A glutamate on one of the target's helices sits against the antibody's first heavy-chain loop, within hydrogen-bonding reach of its backbone. The target is a putative thioesterase domain-containing protein from Piscirickettsiaceae, and the binder is an antibody Fv. All structures and outcomes here are computed, and none has been measured experimentally.

Target sequence: MTDSTHTPKALKSLETLLHQDIPLTQSMGLQVMEATADSLRLRAPLQNNINHKSTAFGGSLYATAVLTGWGLIHLALTEHDLHGHIVIQESHTRFLKPVKADIETRCRFESEPQLATFLKTYHRKGRARIQLTTEIYNEAQELATVFEGQYVVHR

Starting design: VH: EVQLVQSGAEVKKPGSSVKVSCKASGGFFTLYIMSWVRQAPGQGLEWMGGILPALDIANYAQKFQGRVTITADESTSTAYMELSSLRSEDTAVYYCARHRKQDPNLDSWGQGTLVTVSS VL: NFMLTQPHSVSESPGKTVTISCTRSSGSIGSDNVYWYQQRPGSAPTTVIYRNTQRPSGVPDRFSGSIDSSSNSASLTISGLKTEDEADYYCQSYDSSLKRIVFGGGTKLTVL

Structure prediction before any mutation:
């Protein structure tokens, strides 16, 4: 059985939160596309995020990617009635190929033990770290950007 | 795609305890609530309690508070329900069923475990 | 905390329509989503309606769910009844304040 997809209302609520708390995402046209218990997909239109070569701006690739991990953590906390401030502590991004269409990101929890440890630590101590990888595939379904981020959640 | 497989039927004497297991496979275990629901012969569904393994938090129906203990072992993806001080009216089929906290649709059920309490 | 009350039994002929009610004893029916389960003899229940009105994949569109705030109830409606619809039906909701699942008493549907 596949995991249940979050409701359209839950996806819209996350999108609204991003637009309100991080106003740049409004200008980027950032959209929440799909979420499961362990994964999130975001989209940003190319037209709002274009560079001088008519491909996706590297800053927008980074911003969309970091926010995909942020959003996934937010959904996991909300599911468990936990609240906290999610920040990026450290990241590494590799730009492998140009993106010539809308930016589409995917992020998932790598393993159940990793997620369980993160949630238990945050619940007990009010502070925890988790590393997530977000991938961007280009219009030909080739891996174009790899983002690796260490996120911290604190009270 | 999660599958829930429960331990086999049991026959117990009044005053004893029973521990039923529910093993999950094919999906995330620790992120979902595992609930226990029983059904006495000819009767309706009765929620007993559930556990959220990710936070190790269990909640129980008031009727069973003090007699039921629900636990989980993440390393084996298995939940357990133990019911103590058994009485004849505890004869029932015991189900495990999985749901999310934010959407409590019981979307996967174990096959059920018949527990018979007789003297 | 609240209870969910269902009729003990309903019956109707093949091809007809039946409605099974689920009345909430306290608080608004709209405060928490309602779910509906079908249980055939010897089997575990299966979801036929979730989140008040939604059908899981594989459930025929002749099954529908609704909410009526004025009577403080949810309803499961089965149109075009078939003999295979003969089963027990349970409504369920969630008491978010007590973090408890609440089932209705169940309704036996007979298709004559």
């Amino acid at each position: 059985m596949t995991d249940s997809t979050h409701t359209p209302k839950a996806l819209k609520s996350l999108e609204t939160l991003l637009h309100q708390d991080i106003p740049l995402t409004q200008s980027m046209g950032l959209q929440v596309m799909e979420a499961t218990a362990d994964s999130l997909r975001l989209r940003a239109p190319l037209q709002n995020n274009i560079n001088h070569k008519s491909t996706a701006f590297g800053g927008s690739l980074y911003a969309t990617a970091v926010l995909t991990g942020w959003g996934l953590i937010h959904l996991a906390l909300t599911e468990h009635d936990l609240h906290g401030h999610i920040v990026i502590q450290e990241s590494h991004t590799r730009f492998l190929k140009p993106v010539k269409a809308d930016i589409e990101t995917r992020c998932r929890f790598e393993s159940e033990p990793q997620l369980a440890t993160f949630l238990k630590t945050y619940h007990r101590k009010g502070r925890a770290r988790i590393q997530l990888t977000t991938e961007i595939y280009n219009e030909a379904q080739e891996l174009a950007t790899v983002f690796e981020g260490q996120y911290v959640v604190h009270r | 795609e999660v599958q829930l497989v429960q331990s086999g039927a049991e026959v117990k004497k009044p005053g004893s305890s029973v521990k039923v297991s529910c093993k999950a496979s094919g999906g995330f275990f620790t992120l979902y609530i595992m609930s226990w629901v029983r059904q006495a012969p000819g009767q309706g569904l009765e929620w007993m309690g559930g556990i959220l393994p990710a936070l190790d938090i269990a909640n129980y129906a008031q009727k069973f508070q003090g007699r039921v203990t629900i636990t989980a072992d993440e390393s084996t993806s298995t939940a357990y329900m133990e019911l103590s001080s058994l009485r004849s009216e505890d004869t029932a089929v015991y189900y495990c069923a999985r749901h999310r906290k934010q959407d409590p649709n019981l979307d996967s059920w174990g096959q059920g475990t018949l527990v018979t309490v007789s003297s | 905390n609240f209870m969910l009350t269902q009729p003990h039994s309903v019956s109707e002929s093949p091809g007809k329509t039946v409605t099974i009610s689920c009345t909430r004893s306290s608080g608004s029916i709209g405060s928490d989503n309602v779910y509906w389960y079908q249980q055939r003899p010897g089997s575990a229940p299966t979801t036929v309606i979730y989140r008040n009105t939604q059908r899981p994949s594989g459930v025929p569109d002749r099954f529908s769910g609704s909410i009526d705030s004025s009577s403080n109830s949810a309803s499961l409606t089965i149109s075009g009844l078939k003999t295979e619809d003969e089963a027990d039906y349970y409504c369920q909701s969630y008491d978010s304040s007590l973090k408890r699942i609440v089932f209705g008493g169940g309704t036996k549907l007979t298709v004559l």

Binder residues are marked heavy or light and numbered sequentially along each chain; unmarked residues are the target's. Each candidate is compared with the parent sequence, the best design so far.

How does the candidate combining heavy p.Leu52Phe and heavy p.Arg100Lys fare against the target?

It is predicted to fare far worse. In the parent sequence, heavy Leu52 in CDR-H2 rests on His80, while heavy Arg100 in CDR-H3 forms a salt bridge with Glu79 and hydrogen bonds with His6 and the Ser4 backbone. The candidate cannot be placed reliably, and neither edit can be blamed alone.

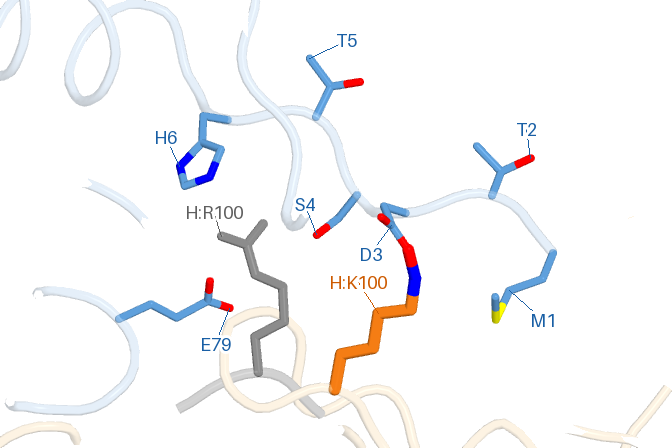
Heavy p.Arg100Lys, with the old side chain gray, the new one orange, and target residues including Ser4, His6 and Glu79 blue. Each close-up shows one of several predicted models, with close polar atoms joined by dashes; the description keeps to bonds found in a majority of the models.

Is the heavy p.Ser108Trp candidate worse at binding than the parent sequence?

No, it is predicted to be about equivalent, and the edit is not kept. Heavy Ser108 in CDR-H3 has no lasting contact with the target. Tryptophan reaches Met1, and heavy Leu31 gains contacts with Glu112 and Ala116, but these additions bring no evident benefit.

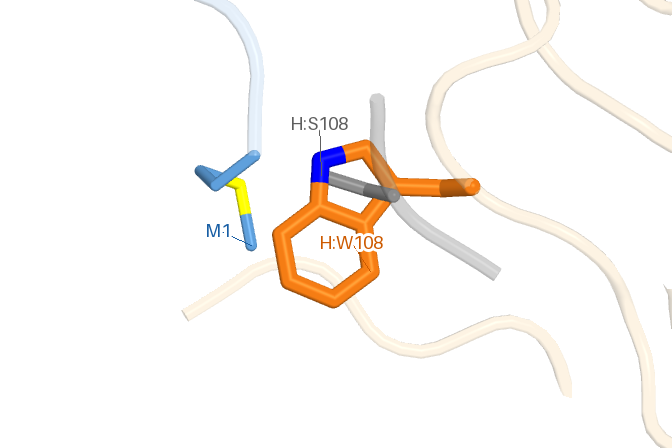
Heavy p.Ser108Trp beside target Met1.

With heavy p.Phe29Asn, is binding tightened or loosened?

Greatly loosened, by the prediction. Heavy Phe29 in CDR-H1 hydrogen-bonds to Glu112 through its backbone, and with asparagine no dependable binding arrangement emerges. Asparagine has the same backbone, so the ring may matter for supporting the loop's shape.

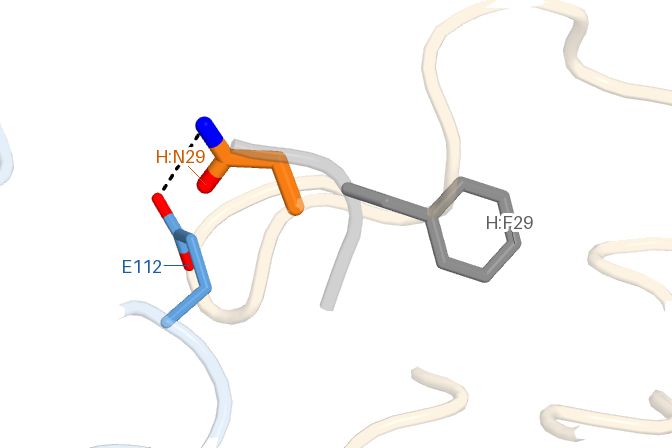
Heavy p.Phe29Asn beside target Glu112.

How does heavy p.Arg100Ser compare with the parent sequence?

It is predicted to fare worse, and its position on the target is uncertain. Serine is short and uncharged, so it probably cannot replace arginine's salt bridge to Glu79 or reach across to Ser4 and His6.

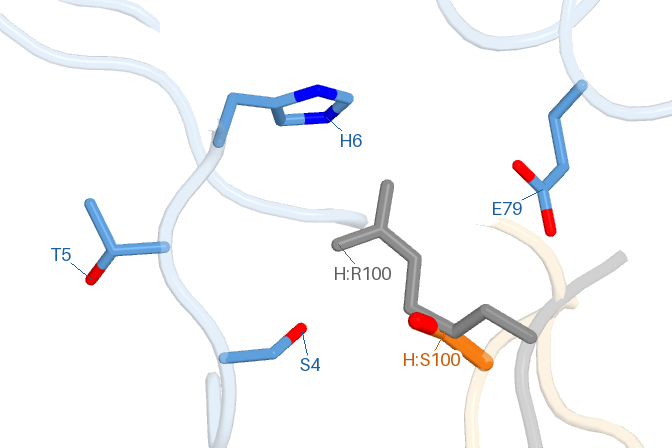
Heavy p.Arg100Ser with target Ser4, Thr5, His6 and Glu79.

Does light p.Arg51His make a worse binder?

No, the computed result is about the same, and the parent sequence stands. Both side chains at this CDR-L2 position lie against Thr7, suggesting that the contact does not require arginine. The antibody shifts, and heavy Leu31 gains contacts with Glu112.

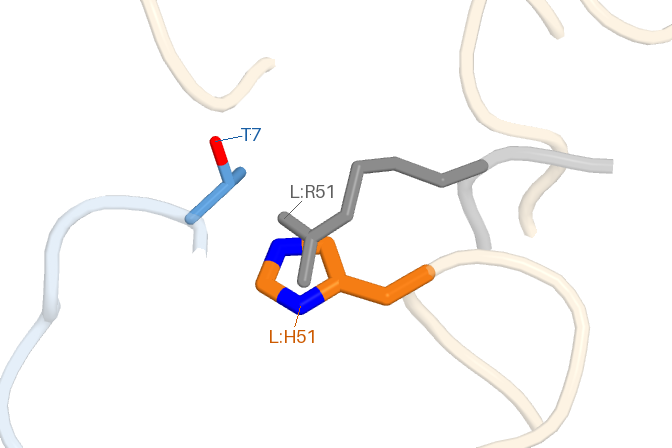
Light p.Arg51His beside target Thr7.

Does heavy p.Lys101Pro tighten or loosen binding?

It tightens predicted binding greatly, and this candidate becomes the parent sequence. Heavy Lys101 in CDR-H3 makes a salt bridge with Asp81 and a backbone hydrogen bond to Glu79. Proline gives up both and rests against Glu79, while heavy Leu31 gains a backbone hydrogen bond to His80 and contact with Glu112. Proline restricts the backbone, which may hold the loop in a shape worth more than the lost bonds.

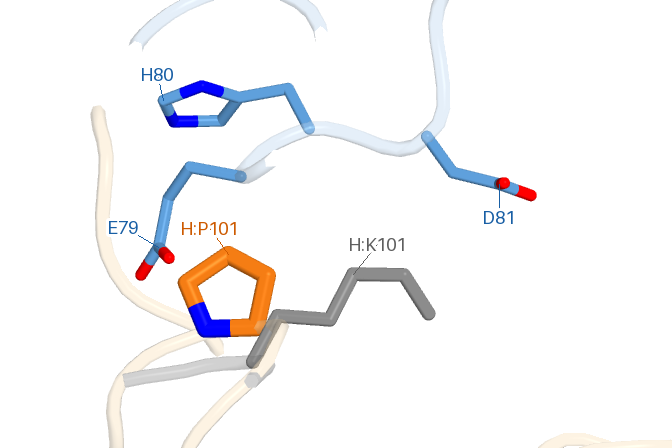
Heavy p.Lys101Pro with target Glu79, His80 and Asp81.

How does the heavy p.Leu31Phe candidate fare?

Far worse, according to the prediction. Heavy Leu31 in CDR-H1 nestles against Glu112, Leu115 and Ala116. Phenylalanine also presses on His80 and Leu119, but the backbone hydrogen bond to His80 disappears. Elsewhere, heavy Ile57 meets His123 and heavy Arg100 stops packing against Glu79. The ring may be too bulky to let the loops settle.

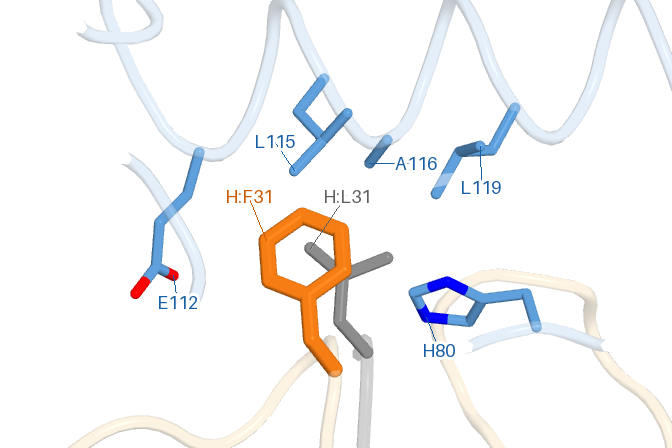
Heavy p.Leu31Phe with target His80, Glu112, Leu115, Ala116 and Leu119.

Is heavy p.Arg100Leu worse for binding than the parent sequence?

Yes, it is predicted to be worse. Leucine still touches Glu79 but cannot form arginine's salt bridge, a likely reason for the decline. Heavy Leu55 also loses contact with Leu82, heavy Thr30 reaches Ala116, and heavy Gln102 rearranges its hydrogen bonding with Glu79.

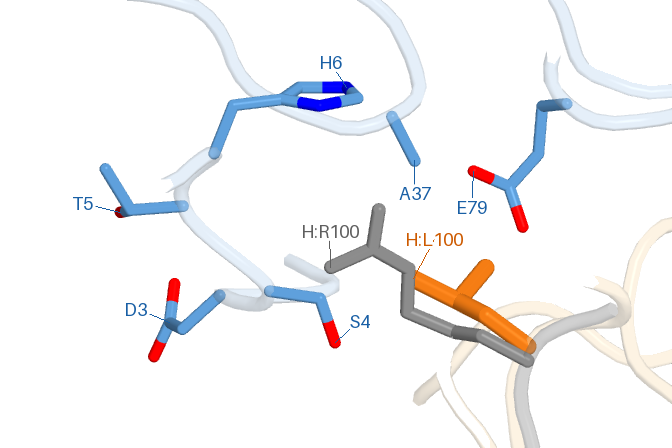
Heavy p.Arg100Leu with target residues including Ser4, His6 and Glu79.

With heavy p.Pro101Phe, does the hold on the target tighten or loosen?

It loosens, as modelled. Where proline touches Glu79, phenylalanine contacts both Glu79 and Asp81, and its backbone and that of heavy Gln102 hydrogen-bond to Glu79. These added contacts do not explain the decline, which fits the idea that proline contributes through loop shape.

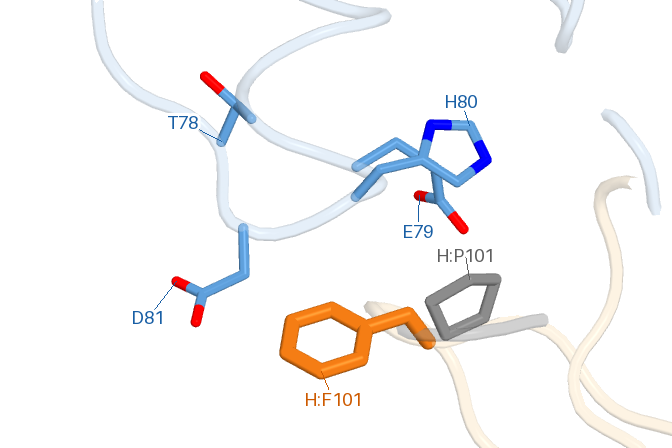
Heavy p.Pro101Phe with target Thr78, Glu79, His80 and Asp81.

How does heavy p.Phe29Glu fare?

Far worse, as computed. Heavy Phe29 only grazes Glu112 in the current parent sequence, yet glutamate leaves no trustworthy model of the complex. Charge repulsion could contribute, but neutral asparagine also does badly, so loss of the ring's support is the likelier shared cause.

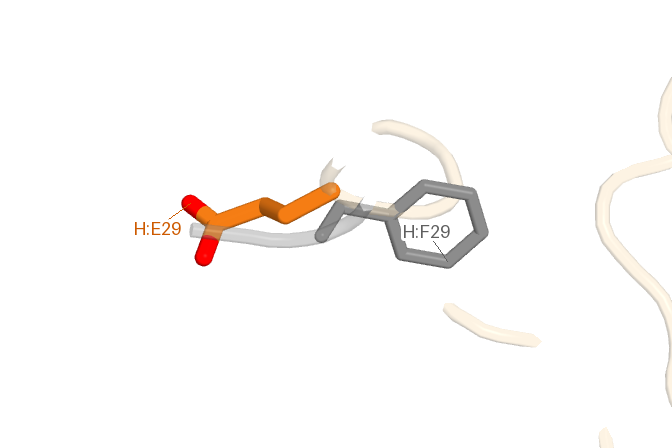
Heavy p.Phe29Glu, with no target residue near enough to be drawn.

Is the heavy p.Phe28Trp candidate a worse binder than the parent sequence?

No, it is predicted to be better, and the edit is carried forward. Heavy Phe28 in CDR-H1 leans on Glu112, whereas tryptophan spans Asp38, Glu112 and Leu115. Heavy Leu31 also gains packing against His80. The broader ring probably covers this patch more fully.

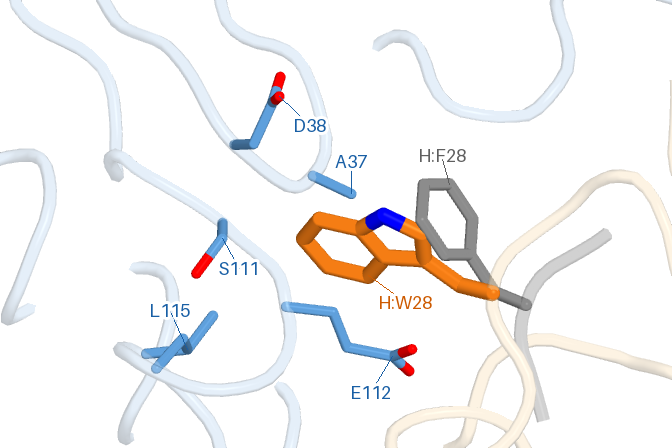
Heavy p.Phe28Trp with target residues including Asp38, Glu112 and Leu115.

With heavy p.Leu31Val and heavy p.Ala54Val together, is binding tightened or loosened?

Tightened, by the prediction, and both edits join the parent sequence. Heavy Val31 loses leucine's packing against His80 but keeps its backbone hydrogen bonds and its contacts with Glu112, Leu115 and Ala116. In CDR-H2, heavy Ala54 scarcely reaches Lys120, while valine fits against Ala116, Leu119 and Lys120. Heavy Thr30 and heavy Arg100 add packing against Glu112 and His6, respectively. A closer nonpolar fit along the helix is plausible, though neither edit is tested alone.

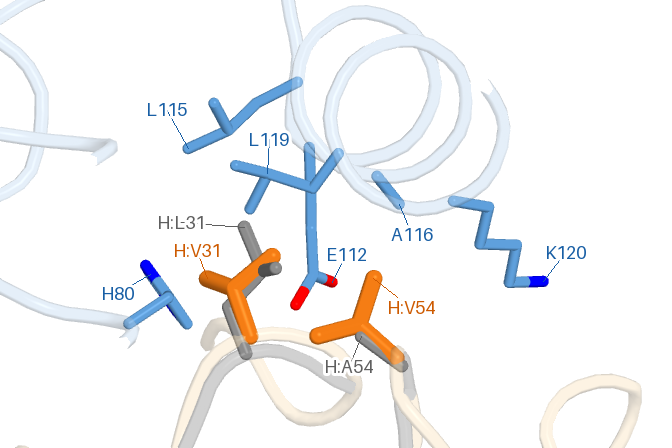
Heavy p.Leu31Val and heavy p.Ala54Val with target His80, Glu112, Leu115, Ala116, Leu119 and Lys120.

How does heavy p.Leu55Ser fare beside the parent sequence?

It is predicted to fare worse. Heavy Leu55 in CDR-H2 lies against Leu82 and His123, and serine keeps no consistent contact. A small polar side chain probably leaves this surface uncovered.

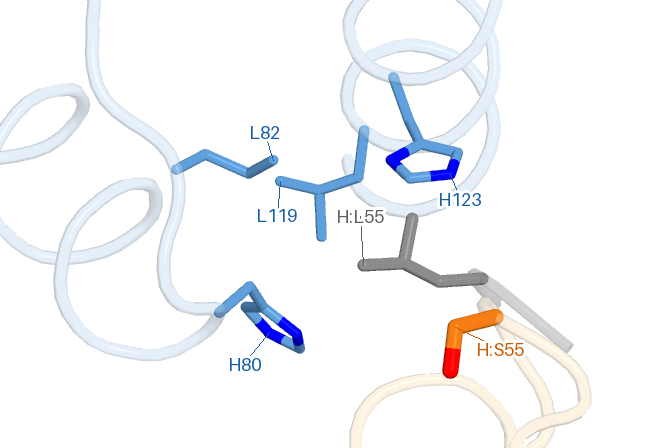
Heavy p.Leu55Ser with target His80, Leu82, Leu119 and His123.

Is the candidate with heavy p.Met34Ile and light p.Gln54Lys worse at binding?

No, it is computed to be roughly equivalent, and neither edit is kept. The positions, in CDR-H1 and CDR-L2 respectively, make no persistent target contact before or after.

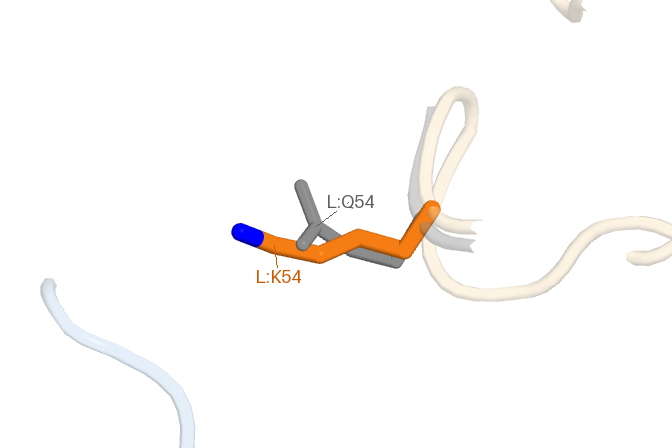
Light p.Gln54Lys, with no target residue close enough to show.

Which candidate ranks best overall?

The one carrying heavy p.Phe28Trp, p.Leu31Val, p.Ala54Val and p.Lys101Pro. It is predicted to bind far better than the start, with a confidently modelled interface.

Its sequence: VH: EVQLVQSGAEVKKPGSSVKVSCKASGGWFTVYIMSWVRQAPGQGLEWMGGILPVLDIANYAQKFQGRVTITADESTSTAYMELSSLRSEDTAVYYCARHRPQDPNLDSWGQGTLVTVSS VL: NFMLTQPHSVSESPGKTVTISCTRSSGSIGSDNVYWYQQRPGSAPTTVIYRNTQRPSGVPDRFSGSIDSSSNSASLTISGLKTEDEADYYCQSYDSSLKRIVFGGGTKLTVL

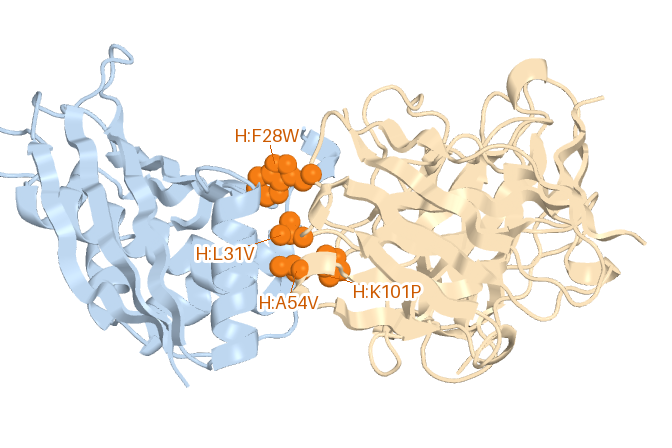
The whole final complex, with the target pale blue, the binder pale orange, and side chains that differ from the start as orange spheres.

What does this target want from a binder?

Along the helix bearing Glu112, the predictions favor backbone hydrogen bonds from CDR-H1 and well-fitted nonpolar side chains: tryptophan at heavy 28, valines at heavy 31 and 54 taken together, and leucine at heavy 55. Near Glu79, they favor arginine at heavy 100 for its charge and reach, followed by proline at heavy 101. Salt bridges from heavy Glu74 to Lys120 and light Lys99 to Asp81 are present but untested.

The predictions disfavor replacing heavy Phe29 with a polar residue, putting phenylalanine at heavy 31 or 101, removing the charge at heavy 100, or shrinking heavy 55 to serine. They appear to reward fit and loop shape more than added contacts alone.